A helical minibinder against a DUF1801 domain protein

The surface covered by the binder was a patch of strands and loops on a DUF1801 domain-containing protein from the Bacteroidota/Chlorobiota group. It presented a cluster of aromatic side chains, bordered by a glycine-containing loop and a lysine-rich loop.

Target sequence: MNKFQKVDFKSIDDFLDYLPEEELNIVQRLRSLIIDTVPEIKERLAYNVPFYYRHYRLLYIWPSAIPWGGLKSGVSLGFCYGALIVDGGYLNKTDKKQTATKNFKNVKEIDVFLLRDLIYQSTEIDNALFKKKRNKTK

Starting binder, 82 residues: QEEAEELFEEAMQMLREMMEQLAALDSEESREMLEVLDPIQEAVEAAKDDEEELEEFLEELEFLADIVSEMAASEAYERLAQ

Structure prediction before any mutation:
């Protein structure tokens, strides 16, 4: 549970019920894309927004309605290890140590094929990091 | 040990930098996050000799530093647009 924000959602459904319709539409489309692309992925709330895990934390969705995401409107899709993704400048990496983000103002801005490629890269990075850490701890 | 000491100093430096950024923003959101960082700093201090716990803290602090950078960029853009 996130005890560091004024709002404390108990479930993904509570989080979704909180959102304005425009942001909800974007969030649901992104959630479907992530889950369809990586069926084994685990969805959990952190900082009152959905985070997505395999071996490590891979992705998050941060609507502007939830504090601390740095948006006035729309929804941010975050790649937790986005600095390692080959994206041709598509993701915003400015002044960030590890993450990269893309902001969406409506569902029409969601490029399914491009995002699926980036999500696949995230799973490859996750696998590589897991293999590397396991070798270090022998 | 020396590795835990290095990780501890790195974590404390990241916390100081984030706190400076948040203080400069001087917004309701930044003040709320500053209050959240206090117990995190206490937890890091309690873990100063625990290399594994410090590595976990550093991972989370790197993520939070990126969130703070997003907040700062958003506020700077708003000021220029006005």
């Amino acid at each position: 549970m996130n005890k560091f924000q004024k709002v404390d959602f108990k479930s993904i459904d509570d989080f979704l019920d909180y959102l304005p319709e425009e942001e909800l539409n974007i969030v649901q489309r992104l959630r479907s894309l992530i889950i369809d692309t990586v069926p084994e992925i685990k969805e959990r709330l952190a900082y009152n927004v959905p985070f997505y895990y395999r071996h490590y934390r891979l992705l998050y969705i941060w609507p502007s309605a939830i504090p601390w995401g740095g948006l006035k409107s729309g929804v941010s899709l975050g790649f937790c290890y986005g600095a390692l993704i080959v994206d041709g400048g598509y993701l915003n990496k400015t002044d960030k140590k590890q993450t990269a983000t893309k902001n969406f103002k409506n569902v029409k801005e969601i490029d399914v094929f491009l995002l699926r490629d980036l999500i696949y890269q995230s799973t490859e990075i996750d696998n590589a990091l897991f293999k590397k850490k396991r070798n270090k701890t022998k | 040990q020396e590795e835990a000491e290095e990780l501890f100093e790195e974590a404390m430096q990241m916390l100081r930098e984030m706190m400076e950024q948040l203080a400069a923003l001087d917004s309701e959101e930044s003040r709320e996050m500053l209050e959240v960082l206090d117990p995190i700093q206490e937890a890091v201090e309690a873990a100063k000799d625990d290399e594994e716990e410090l590595e976990e803290f550093l991972e989370e602090l790197e993520f939070l530093a990126d969130i703070v950078s997003e907040m700062a960029a958003s506020e700077a853009y708003e000021r220029l647009a006005q």

The binder met this surface mainly with its second and third helices. Helix 2 lay against the target's Phe4 and Trp68, while helix 3 ran across its Tyr47, Phe51, Tyr60 and Trp62 and along the loop from Asp95 to Thr99. All structures and effects described here came from computational prediction, and none was measured. At each step, substitutions were made in the best design so far, called the template, and the variant was compared with it.

1. When E32T, F63R and E70Y were put into the binder together, predicted affinity fell steeply, and the model could no longer place the binder reliably. In the template, Phe63 on helix 3 had nestled among the target's Tyr47, Phe51, Arg57, Tyr60 and Thr99. The binder's Glu70 had paired with target Lys96 and hydrogen-bonded to Thr101, while Glu32 on helix 2 had only grazed the target. An arginine in a largely aromatic pocket, beside another arginine, was a plausible cause, but so was the removal of an acid, and the effects could not be separated. The starting design remained the template.

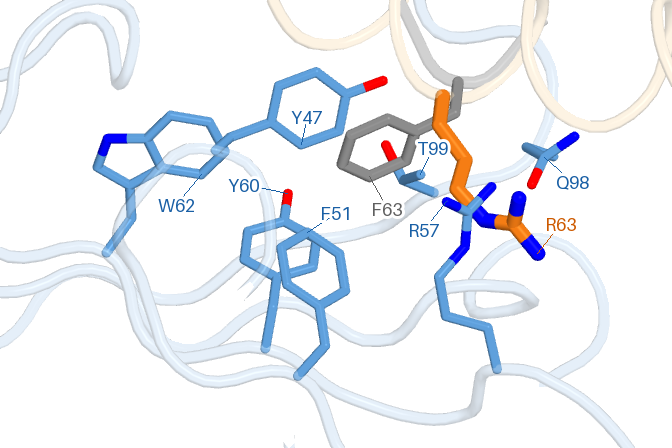
F63R, with the variant overlaid on the earlier design's pose, showing the old side chain in gray, the new one in orange and target residues, including Tyr47, Phe51, Arg57 and Tyr60, in blue. Dashes in these pictures mark polar contacts in a single prediction; only those that persist from model to model count as bonds in the text.

2. The E29V mutant showed diminished binding in the prediction. Glu29 on helix 2 had rested against the target's Pro67 and Trp68, whereas valine hardly reached the tryptophan. A distant salt bridge from binder Glu78 to target Lys72 also disappeared. Reach seemed to matter more here than hydrophobicity, since the shorter, branched side chain covered less of the loop. The substitution was discarded.

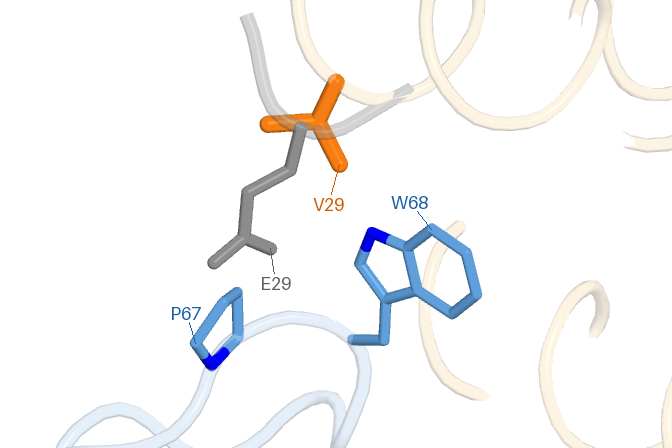
E29V beside the target's Pro67 and Trp68.

3. Variant V36Y, assessed against the target, gave a predicted gain in affinity. Valine at this helix 2 position had touched only the target's Phe4. Tyrosine kept that contact and extended to Tyr47 and Trp68, and the binder's Pro39 also settled against Phe4. The larger ring probably filled a space between target aromatics that valine had been too small to span. This variant became the template.

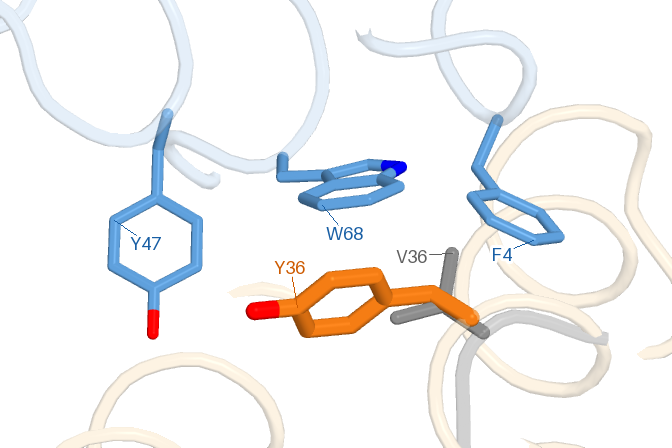
V36Y among the target's Phe4, Tyr47 and Trp68.

4. With I67K in the binder, predicted affinity rose. Ile67 on helix 3 had made nonpolar contacts with the target's Trp62 and Trp68. Lysine gave up Trp68, lay against Tyr60 and Trp62, and formed hydrogen bonds to Tyr60 and the backbone of Gly69. The binder's Phe63 also gained contact with Trp62, although its Glu29 and Ser74 slipped from target Pro67 and Gly70, respectively. Lysine can lay its hydrocarbon stem along aromatic rings while its amino group reaches oxygen atoms beyond them, which may explain its advantage. The template now carried V36Y and I67K.

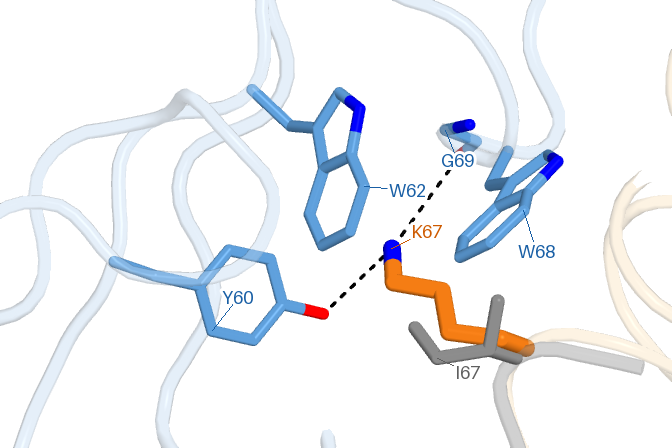
I67K with the target's Tyr60, Trp62, Trp68 and Gly69.

5. In mutant E62L, predicted binding was essentially preserved. Glu62 on helix 3 had hydrogen-bonded to the target's Gln98, and leucine instead leaned on the neighboring Lys97. Either the two interactions were of similar value or neither contributed much. The template was retained.

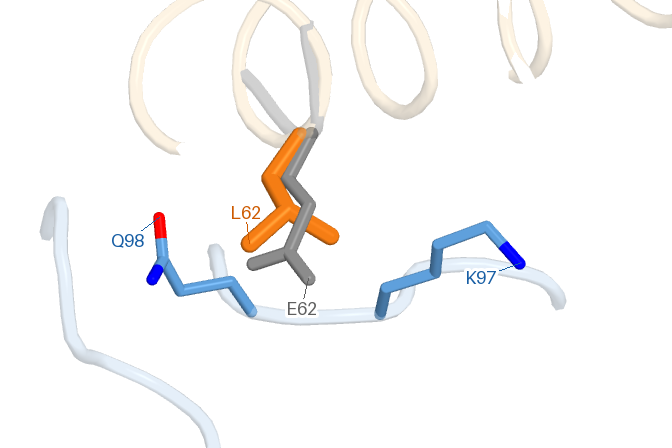
E62L next to the target's Lys97 and Gln98.

6. Variant E59D brought no appreciable change in computed affinity. Glu59 on helix 3 had touched and hydrogen-bonded to the target's Tyr81. The shorter aspartate did the same, and added a salt bridge to Arg57 and hydrogen bonds involving Arg57 and Gln98. This richer network did not translate into a gain, perhaps because polar groups must give up water to pair with each other. The substitution was not adopted at this step.

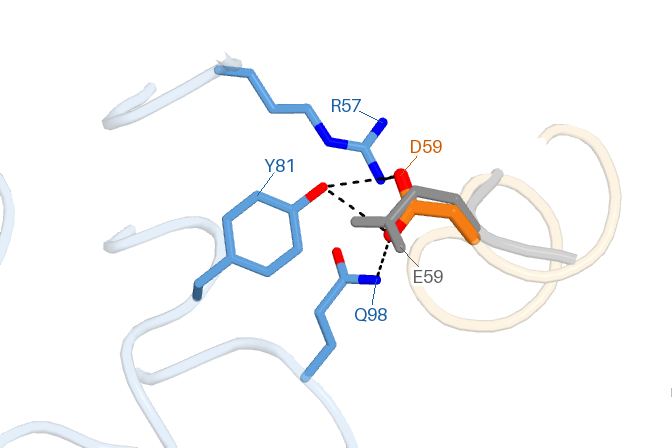
E59D with the target's Arg57, Tyr81 and Gln98.

7. When M33Q was introduced, predicted affinity dropped sharply. Met33 on helix 2 had lain against the target's Trp68, and glutamine still did so. Around it, however, binder Glu29 lost its hydrogen bond to the Trp68 backbone, and binder Glu32 lost touch with target Gln5 and Trp68. A polar amide was probably a poorer partner for the indole ring than methionine's thioether, loosening this stretch of the helix. Methionine was kept.

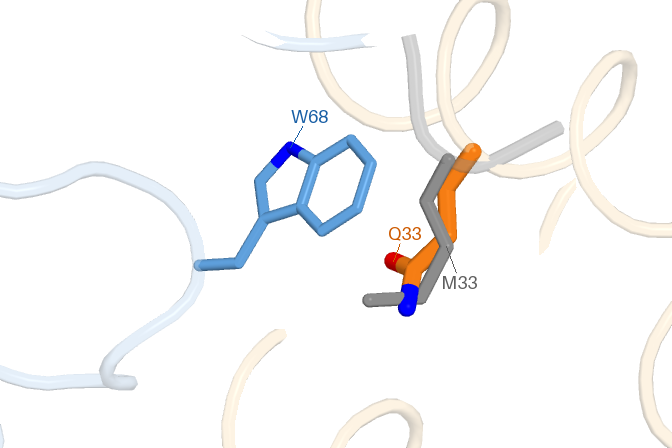
M33Q against the target's Trp68.

8. The S74Q mutant was predicted to bind about as well as the template. Ser74, late in helix 3, had only skirted the target loop from Gly70 to Lys72. The longer glutamine reached Gly70 and Leu71, but this added contact at the rim apparently counted for little. The template stayed as it was.

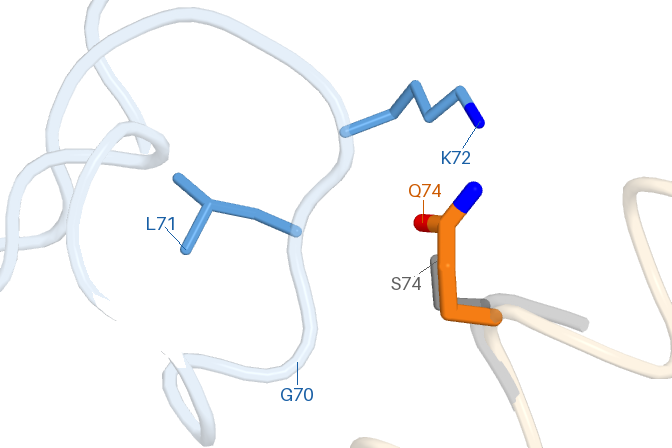
S74Q near the target's Gly70, Leu71 and Lys72.

9. For variant E35A, the comparison showed no real change in predicted affinity. Glutamate and alanine at this helix 2 position both touched the target's Phe4. The contact therefore seemed to need only the part of the residue nearest the helix, and not the carboxylate. The substitution was not carried forward.

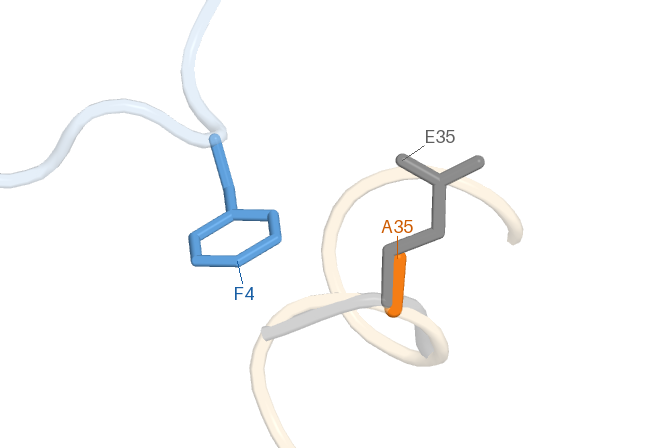
E35A beside the target's Phe4.

10. When E70D was placed in helix 3, predicted affinity held. Like the glutamate before it, aspartate lay against the target's Lys96 and formed a salt bridge with it. The flexible lysine could presumably meet an acid of either length. The template was unchanged.

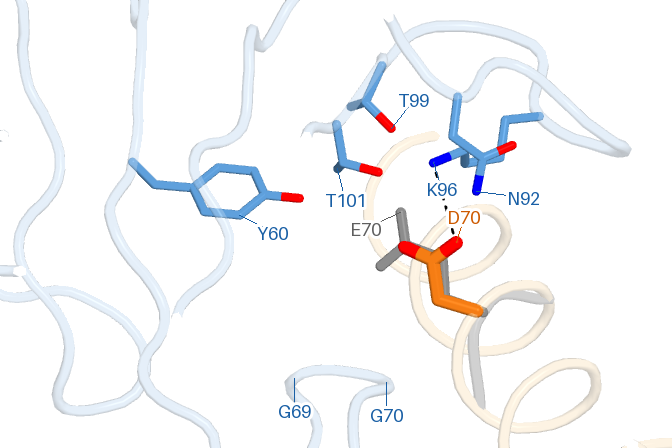
E70D with the target's Lys96 and its surroundings, including Gly70, Thr99 and Thr101.

11. Mutant E28K left modelled binding much as it was. Glu28 on helix 2 had formed a salt bridge with the target's Lys6 in the starting design, but in the template it scarcely touched that residue, and the new lysine was equally remote. Tolerance of a charge reversal suggested that the position lay outside the working interface. Glutamate was retained.

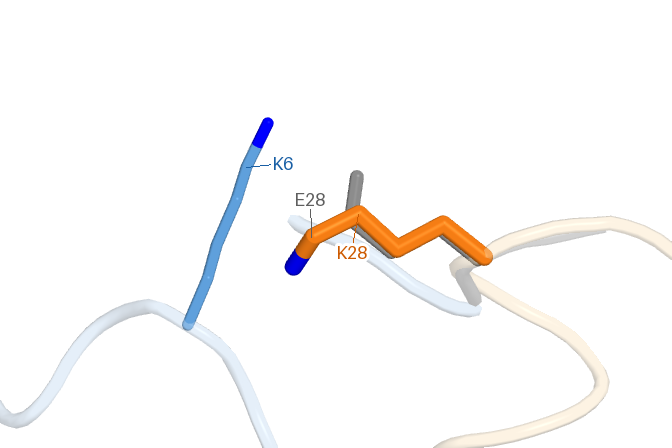
E28K near the target's Lys6.

12. Variant E55R likewise registered no clear change in predicted affinity. Glu55 on helix 3 had paired with Lys136 in the target's C-terminal tail, whereas arginine found no lasting partner. An exposed ion pair with a probably mobile tail appeared to be worth little. The template again stayed in place.

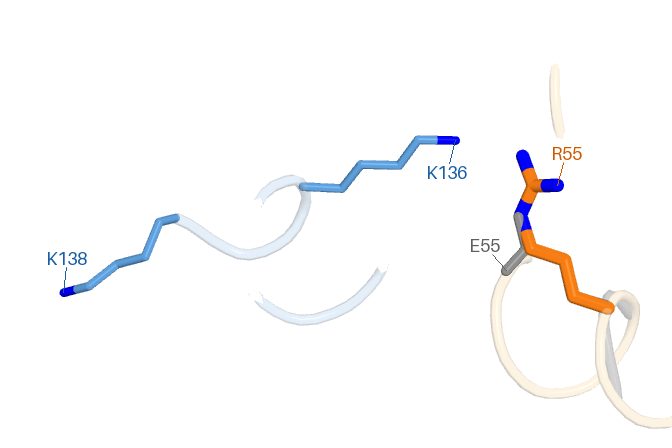
E55R near the target's Lys136 and Lys138.

13. When E32S, E59D and E70D were put in together, predicted affinity increased. On helix 2, Glu32 had rested against the target's Gln5 and Trp68, and serine replaced these contacts with a hydrogen bond to Trp68. Binder Asp59 again linked target Arg57, Tyr81 and Gln98, while binder Asp70 kept its salt bridge to target Lys96 and also touched Gly70. The binder's Tyr36 now reached target Asn2 as well. Each aspartate had been neutral alone, so the gain could have come from the serine or from the shorter side chains acting together; E32S was never tested singly. All three joined V36Y and I67K in the template.

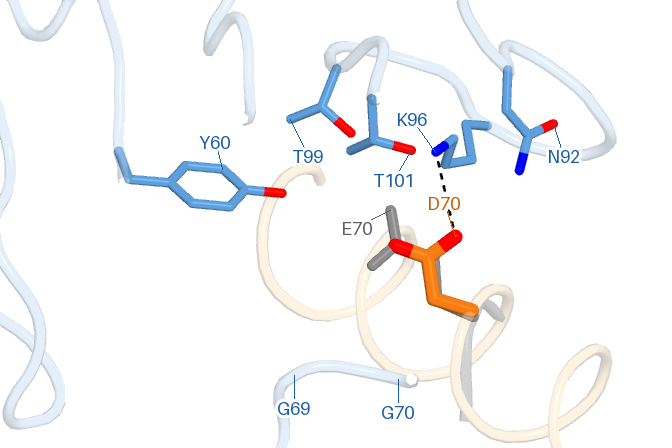
E70D, one of this step's substitutions, with nearby target residues including Gly70 and Lys96.

14. Mutant E35A, made this time in the new template, preserved predicted binding. Alanine again maintained the contact that glutamate had made with the target's Phe4. The same result in a second background supported the view that this charge was dispensable. Glu35 was left in place.

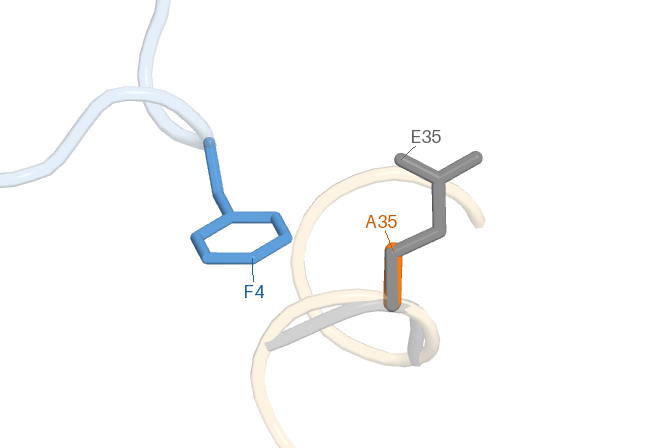
E35A in the updated template, beside the target's Phe4.

15. Variant D66K showed a large predicted loss in affinity. Asp66 on helix 3 had hydrogen-bonded to the backbone of the target's Lys97, Gln98 and Thr99, and to the Thr99 side chain. Lysine made none of these bonds, instead bonding to Thr94 and lying against Lys97 and Thr99. The binder's Asp59 also lost its salt bridge to target Arg57 and its hold on Tyr81. A compact carboxylate can accept hydrogen bonds from a run of backbone amides, which lysine cannot, and the positive charge was probably also unwelcome beside a lysine-rich loop. Aspartate was kept.

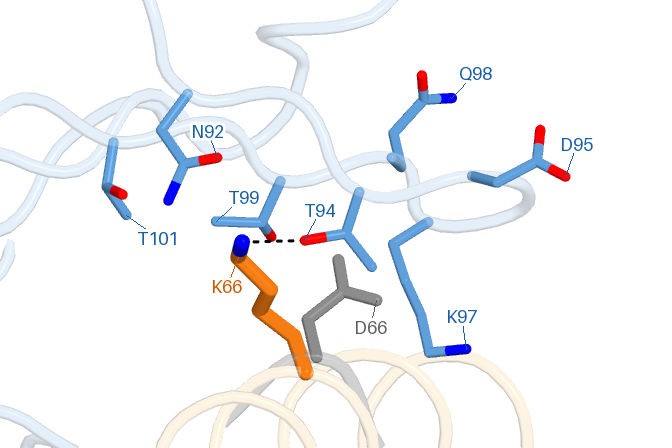
D66K at the target loop containing Thr94, Lys97, Gln98 and Thr99.

16. With S32F, F63T and K67W introduced together, predicted affinity fell far below the template's, and no dependable binding arrangement emerged. The variant lacked the serine that had bonded to target Trp68, the phenylalanine that had filled the aromatic pocket, and the lysine that had bonded to target Tyr60 and Gly69. Threonine may have left a cavity, and the new rings may have crowded the interface, but no single cause could be assigned. The variant was discarded.

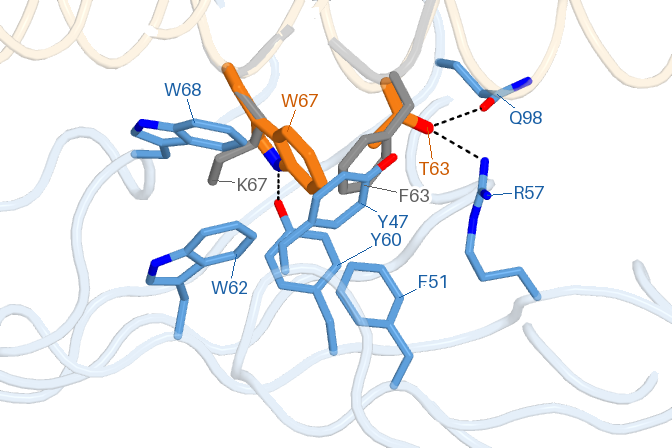
F63T and K67W amid the target's Tyr47, Phe51, Tyr60, Trp62 and Trp68.

17. In mutant S69H, computed binding was about the same as the template's. Ser69 on helix 3 had touched the target's Asp95 and hydrogen-bonded to its backbone. Histidine bonded to the backbone of Thr94 instead and lay against Asp95 and Lys96. This edge of the loop seemed able to accommodate either polar residue, and the template was retained.

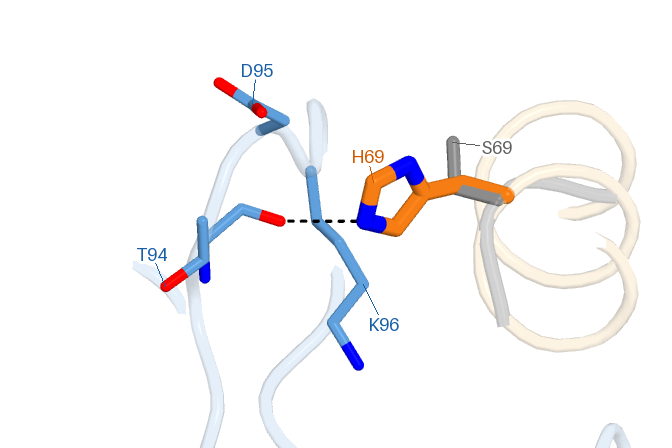
S69H beside the target's Thr94, Asp95 and Lys96.

The best design overall was the template from step 13, carrying E32S, V36Y, E59D, I67K and E70D. Its interface was modelled with confidence, and its predicted binding was far better than that of the starting design.

Final binder: QEEAEELFEEAMQMLREMMEQLAALDSEESRSMLEYLDPIQEAVEAAKDDEEELEEFLDELEFLADKVSDMAASEAYERLAQ

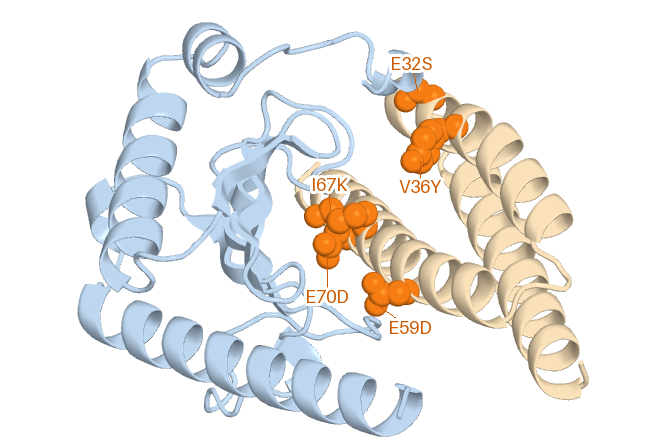
The final complex, with the target in pale blue, the binder in pale orange and the side chains that differ from the start as orange spheres.

On helix 2, the predictions favored broad coverage of the target's exposed aromatics: tyrosine at binder position 36 to span Phe4, Tyr47 and Trp68, methionine at 33 against Trp68, and the reach of glutamate at 29. On helix 3, they favored aspartate at 66 to grip the backbone of the target's Lys97 to Thr99, and lysine at 67 to cross Trp62 and bond to Tyr60 and Gly69. Phenylalanine at binder position 63 occupied the central aromatic pocket, and both variants lacking it lost a reliable fit, although each had other substitutions too. Serine at 32 and aspartates at 59 and 70 were favored as a set, with the acids facing the target's Arg57 and Lys96.

Binder positions 28, 35, 55, 62, 69 and 74 tolerated the replacements tried but gained nothing from them. The changes to avoid, as far as the predictions showed, were a positive charge at 66, a polar amide at 33, a short branched side chain at 29 and, less certainly, removal of the ring at 63.